Antibody variants against a bacterial Nudix hydrolase domain-containing protein

The antibody Fv examined here covers a patch of loops on a bacterial Nudix hydrolase domain-containing protein, together with part of a helix and a short stretch of strand. This surface mixes acidic side chains, accessible backbone and a few hydrophobic groups.

Target sequence: MYTYKYPRPALTVDCAVFCKLDSKLYVLLIQRANAPFQDSWAFPGGFVDMDEDIEVAAYRELKEETGFVGFGLKQFKTYGAVNRDPRGRTVSVVYTGTIVSNELPIVKGDDDAKQAKWIDLEKIPDLAFDHDQIMADILKQL

Starting design: VH: QVQLVQSGAEVKKPGASVKVSCKAFGYGFFKPRVHWVRQAPGQGLEWVGWINELLGLTNYAQKFQGRVTMTRDTSISTAYMELSRLRSDDTAVYYCARRNKINPHVFIWGQGTMVTVSS VL: DIQMTQSPSSVSASVGDRVTIACRASESINNFLNWYQQRPGKAPQLLIYAASTLQSGVPSRFSGSGSGTDFTLTINSLQPEDFATYYCQQVDDLPLTFGGGTKLEIK

Antibody residues carry VH or VL and are numbered sequentially along each chain; all other residues belong to the target. Every structure and binding outcome here is computed rather than measured. Each variant is compared with the working design, the best one so far, from which it is made.

Variant 1. VL p.Pro95Gln replaces a CDR-L3 proline that has no stable contact with the target. The mutation is predicted to strengthen binding and enters the working design. The glutamine makes no lasting contact either, but its neighbour VL Leu94 now rests against Lys123. Removing proline's backbone constraint may let the loop settle closer to the target.

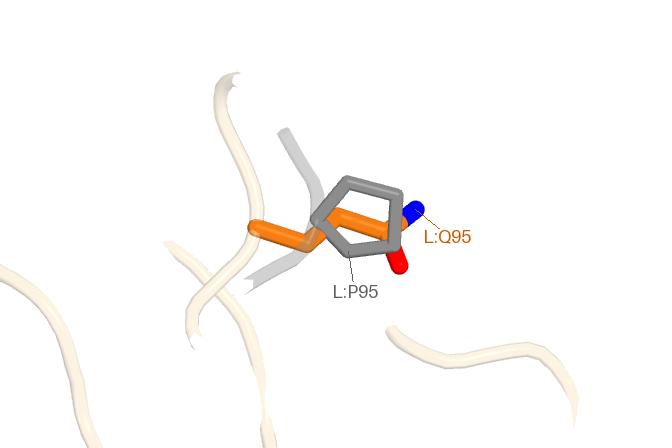
VL p.Pro95Gln, with the old side chain gray and the new one orange; target residues, blue in other close-ups, are too distant to appear. Throughout, dashed lines are the polar contacts of just the one model drawn; only those that persist from model to model count as bonds in the text.

Variant 2. VH p.Pro104Val changes a CDR-H3 proline lying against Gln38, Asp39 and Ser40. Predicted affinity rises, and the valine is carried forward. It touches only Asp39 and Ser40, so added contact does not explain the gain. A less constrained backbone may fit this strand better.

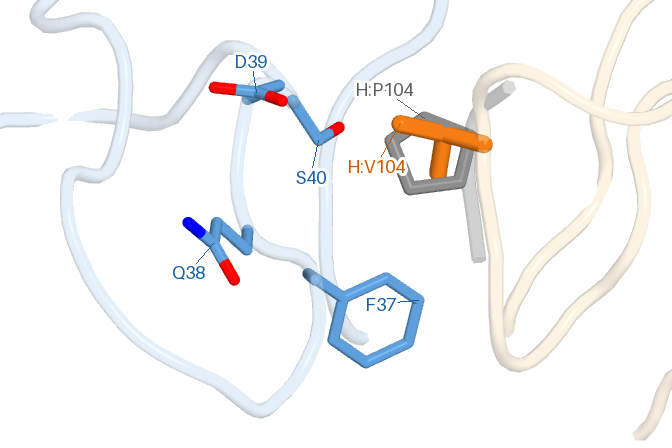
VH p.Pro104Val beside target Phe37, Gln38, Asp39 and Ser40.

Variant 3. VH p.Phe30Thr removes a CDR-H1 ring that leans on Phe37 and Leu127 in the working design. The change is predicted to be neutral and is not kept. Threonine finds no regular partner, and VH Phe29 leaves Ala81, Asn83 and Arg84. However, VH Lys31 now touches Asp126, hydrogen-bonds to the Leu127 backbone and forms a salt bridge with Asp132, which plausibly offsets the losses.

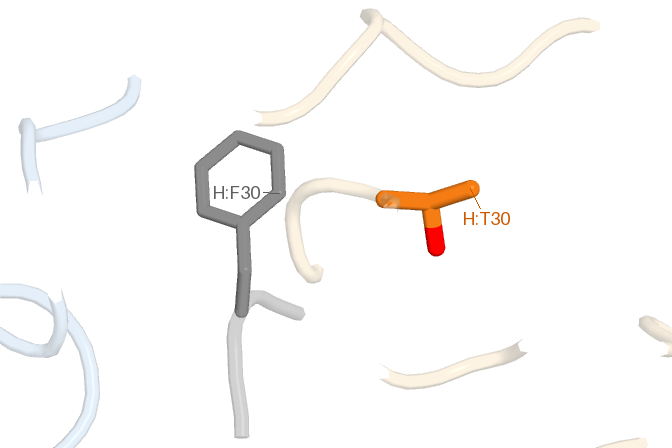
VH p.Phe30Thr, with the old binder overlaid on the new pose and no target residue near enough to draw.

Variant 4. VH p.His105Gln alters a CDR-H3 histidine that both hydrogen-bonds to Asp39 and packs against it. This variant comes out behind in the prediction, so histidine stays. Glutamine preserves the bond but not the packing. VH Val104 also loses its packing with Asp39, and VH Arg99 with Asp126, although VH Arg33 gains Pro125. The ring's shape probably helps seat the loop in a way that a hydrogen bond alone cannot.

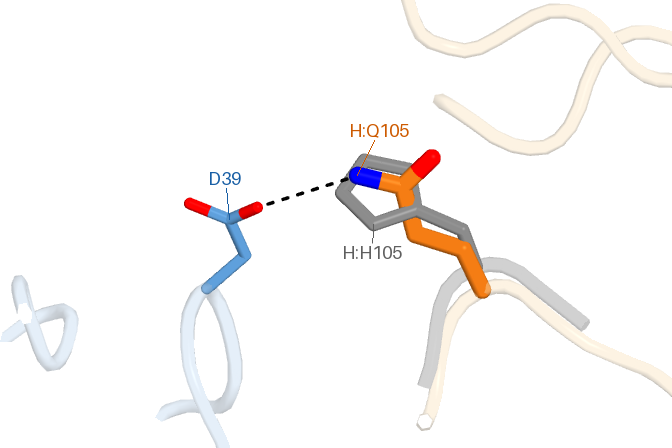
VH p.His105Gln next to target Asp39.

Variant 5. VH p.Pro32Asp + VH p.Val104Tyr replaces the CDR-H1 proline resting on Asp126 and the valine beside Asp39 and Ser40. Predicted affinity falls sharply, and the pair is dropped. No reliable pose emerges, so new contacts cannot be assigned. The added carboxylate could repel Asp126, or the tyrosine could crowd the strand, but the two effects cannot be separated.

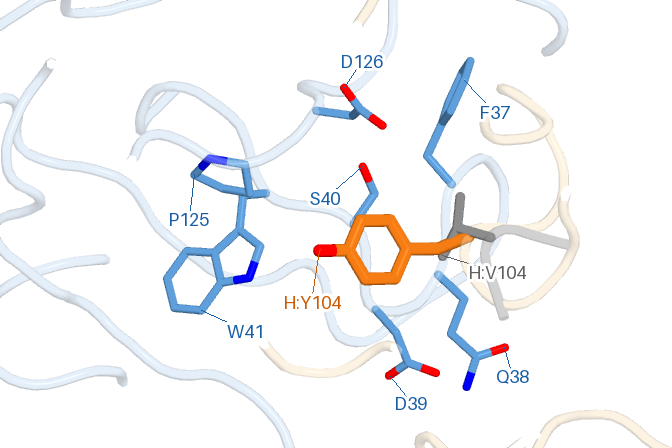
VH p.Val104Tyr among target Phe37 through Trp41, Pro125 and Asp126.

Variant 6. VH p.Arg33Trp exchanges a CDR-H1 arginine that hydrogen-bonds to the Ile124 backbone and holds Asp126 through both a backbone hydrogen bond and a salt bridge. The mutation is predicted to be strongly deleterious, and arginine remains. The complex can no longer be modelled with confidence. A bulky, uncharged indole cannot form the salt bridge and probably fits poorly in this polar site.

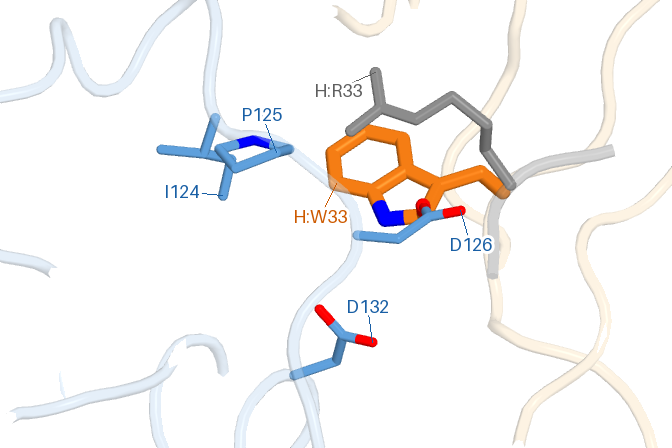
VH p.Arg33Trp with target Ile124, Pro125, Asp126 and Asp132.

Variant 7. VH p.Phe30Arg puts a long, positive side chain in place of the ring contacting Phe37 and Leu127. Predicted binding is essentially unchanged, and the working design stands. Arginine makes no persistent contact, VH Phe29 loses Ala81 and Asn83, and VH Pro32 loses Asp126. As in variant 3, VH Lys31 engages Asp126, the Leu127 backbone and Asp132, suggesting that the loop compensates by rearranging.

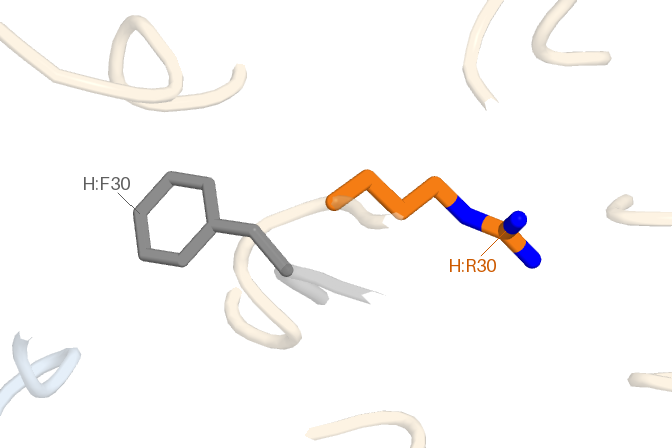
VH p.Phe30Arg, with the old binder superposed on the new pose and no target residue within drawing range.

Variant 8. VH p.Leu54Phe enlarges a CDR-H2 side chain that sits against Asp132 and Gln133 on the helix. The variant comes out level in the prediction, so leucine is retained. Phenylalanine touches the same two residues, while VH Arg33 adds contact with Pro125. The site appears to accommodate extra bulk without rewarding it.

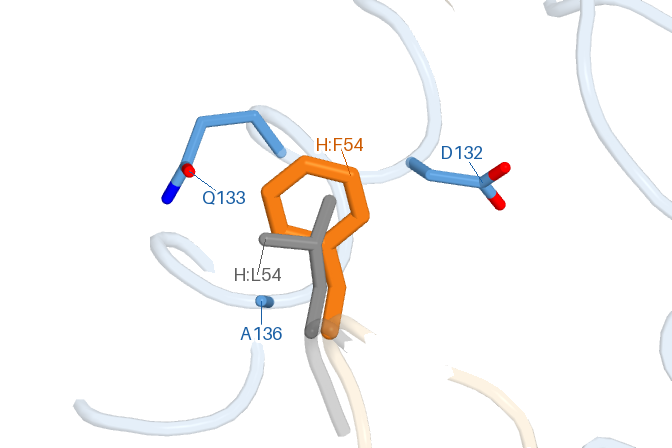
VH p.Leu54Phe near target Asp132, Gln133 and Ala136.

Variant 9. VH p.Arg33Lys + VH p.Leu54Arg changes the arginine bonded to Ile124 and Asp126 and the leucine on Asp132 and Gln133. Together they are predicted to weaken binding, and neither is kept. Lysine maintains both hydrogen bonds and touches Asp126, but lacks the salt bridge. VH Arg54 keeps the helix packing and adds a salt bridge to Asp132 and a hydrogen bond to Gln133. Elsewhere, VH Leu55 gains Met135 and VH Val104 loses Ser40. The missing bridge to Asp126 may outweigh the gains on the helix, though neither mutation is tested alone.

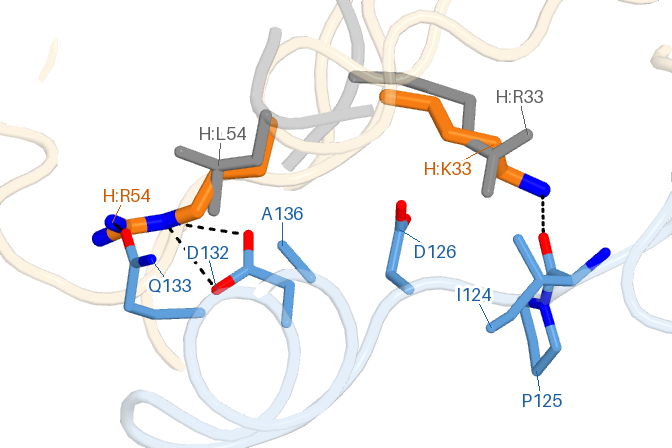
VH p.Arg33Lys + VH p.Leu54Arg with target Ile124 through Asp126, Asp132, Gln133 and Ala136.

Variant 10. VL p.Leu94Val shortens the CDR-L3 leucine that lies against Lys123. Predicted affinity holds steady, and the mutation is not adopted. Valine only grazes Lys123, Ile124 and Pro125. Close packing here therefore seems to contribute little, a caution against explaining variant 1 by that contact alone.

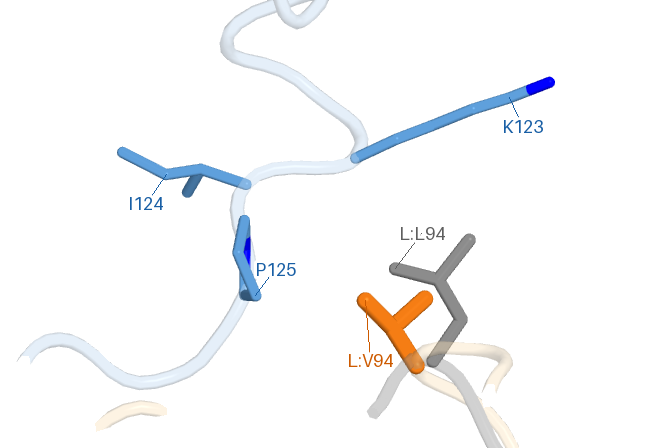
VL p.Leu94Val beside target Lys123, Ile124 and Pro125.

Variant 11. VH p.Phe29Leu + VH p.Phe30His replaces adjacent rings, the first touching Ala81, Asn83, Arg84 and Asp130, the second Phe37 and Leu127. The pair is predicted to be neutral and is set aside. Leucine retains only Asp130, histidine has no consistent partner, VH Pro32 loses Asp126, and VH Leu54 loses Gln133. VH Lys31 may again compensate, touching Asp126 and hydrogen-bonding to the backbone of Leu127 and Phe129.

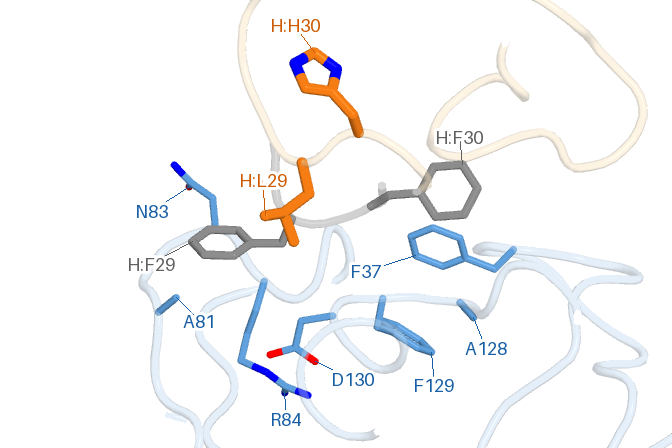
VH p.Phe29Leu + VH p.Phe30His amid target Phe37, Ala81, Asn83, Arg84 and Ala128 through Asp130.

Variant 12. VH p.Phe29Leu + VH p.Arg99Asp replaces the ring on Ala81, Asn83, Arg84 and Asp130, along with a CDR-H3 arginine that packs against Asp126 and forms a salt bridge with it. The combination is predicted to diminish binding greatly and is discarded. It yields no trustworthy pose. Since VH Leu29 is tolerated in variant 11, charge reversal beside Asp126 is the likelier cause, although it is not isolated.

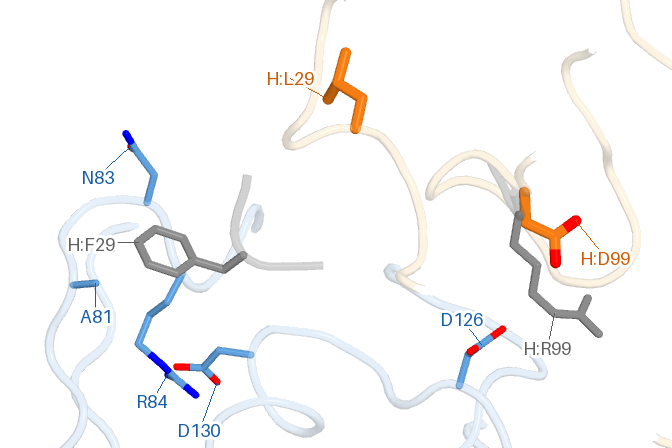
VH p.Phe29Leu + VH p.Arg99Asp laid onto the earlier design's pose, with target Ala81, Asn83, Arg84, Asp126 and Asp130.

Variant 13. VH p.Phe30Asn + VL p.Val91His changes the ring on Phe37 and Leu127 and a CDR-L3 valine without sustained target contact. The pair is predicted to boost binding, and both mutations join the working design. Asparagine hydrogen-bonds to the backbone of Leu127 and Phe129, histidine makes no stable contact, and VH Phe29 releases Arg84 and Asp130. The short amide may match this backbone in a way that threonine, arginine and histidine at VH position 30 do not. An indirect contribution from VL His91 remains possible.

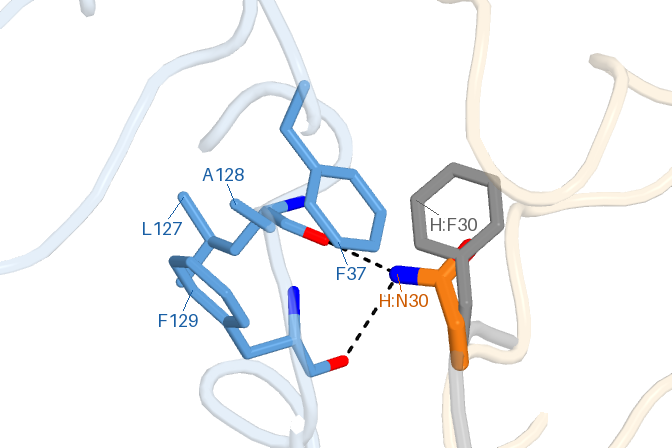
VH p.Phe30Asn with target Phe37, Leu127, Ala128 and Phe129.

Variant 14. VH p.Pro32Asn substitutes an amide for the proline against Asp126. Predicted binding stays about the same, so proline remains. The asparagine touches Asp132 and hydrogen-bonds to it, VH Asn30 and VH Arg33 gain packing against Asp126, and VH Lys101 reaches Phe37. Meanwhile, VH Asn30 loses its bonds to Leu127 and Phe129, and VH Phe29 leaves Ala81. The gains and losses appear to cancel.

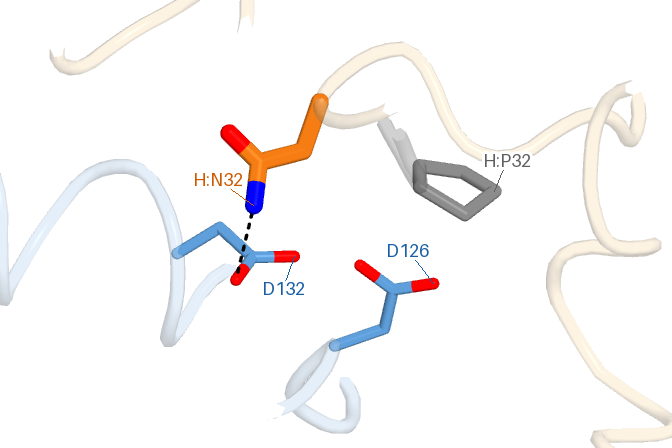
VH p.Pro32Asn near target Asp126 and Asp132.

Variant 15. VH p.Ile102Met lengthens a CDR-H3 side chain that just brushes Pro36 and Phe37. The mutation is predicted to be neutral and is left out. Methionine settles against Phe37 and Pro86, but the cost of ordering its flexible side chain may absorb any benefit.

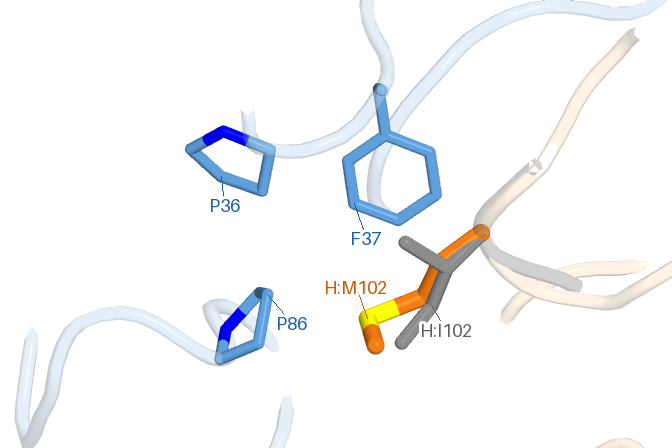
VH p.Ile102Met beside target Pro36, Phe37 and Pro86.

The best design overall is variant 13, which carries VH p.Phe30Asn + VH p.Pro104Val + VL p.Val91His + VL p.Pro95Gln. It comes out far ahead of the start in the prediction, with a confidently modelled interface.

Final design: VH: QVQLVQSGAEVKKPGASVKVSCKAFGYGFNKPRVHWVRQAPGQGLEWVGWINELLGLTNYAQKFQGRVTMTRDTSISTAYMELSRLRSDDTAVYYCARRNKINVHVFIWGQGTMVTVSS VL: DIQMTQSPSSVSASVGDRVTIACRASESINNFLNWYQQRPGKAPQLLIYAASTLQSGVPSRFSGSGSGTDFTLTINSLQPEDFATYYCQQHDDLQLTFGGGTKLEIK

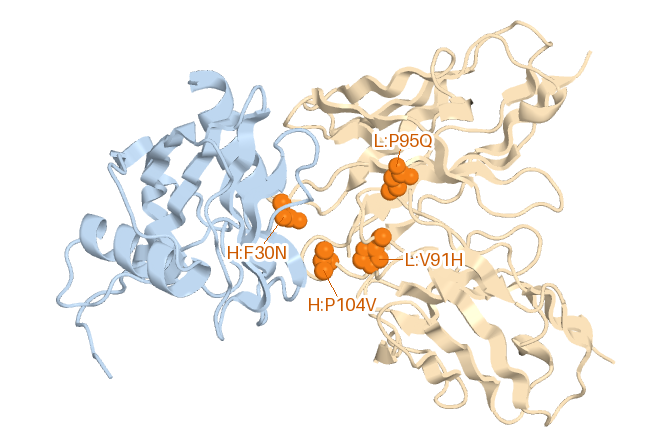
The final complex, with the target pale blue, the antibody pale orange and side chains that differ from the start shown as orange spheres.

Against this target, the predictions favor an interface centred on Asp126, with salt bridges from VH Arg33 and VH Arg99 and an uncharged residue, proline or asparagine, at VH position 32. The best design also bonds to the surrounding backbone, at Ile124 through VH Arg33 and at Leu127 and Phe129 through the small amide of VH Asn30, whose predicted benefit is seen only together with VL His91. At Asp39 and Ser40, the predictions prefer valine to proline at VH position 104 and a histidine that both bonds and packs at VH position 105. Glutamine is favored over proline at VL position 95, probably for its effect on the loop.

VH Leu54 and VH Leu55 cover the helix, and VL Leu94 rests on Lys123 through Pro125. Exchanging one hydrophobic side chain for another at VH positions 54 and 102 or VL position 94 leaves predicted affinity about where it is. The changes to avoid are replacing either central arginine, giving up the VH His105 ring and, on the evidence of paired mutations, placing an acid near Asp126 or possibly a bulky aromatic at VH position 104.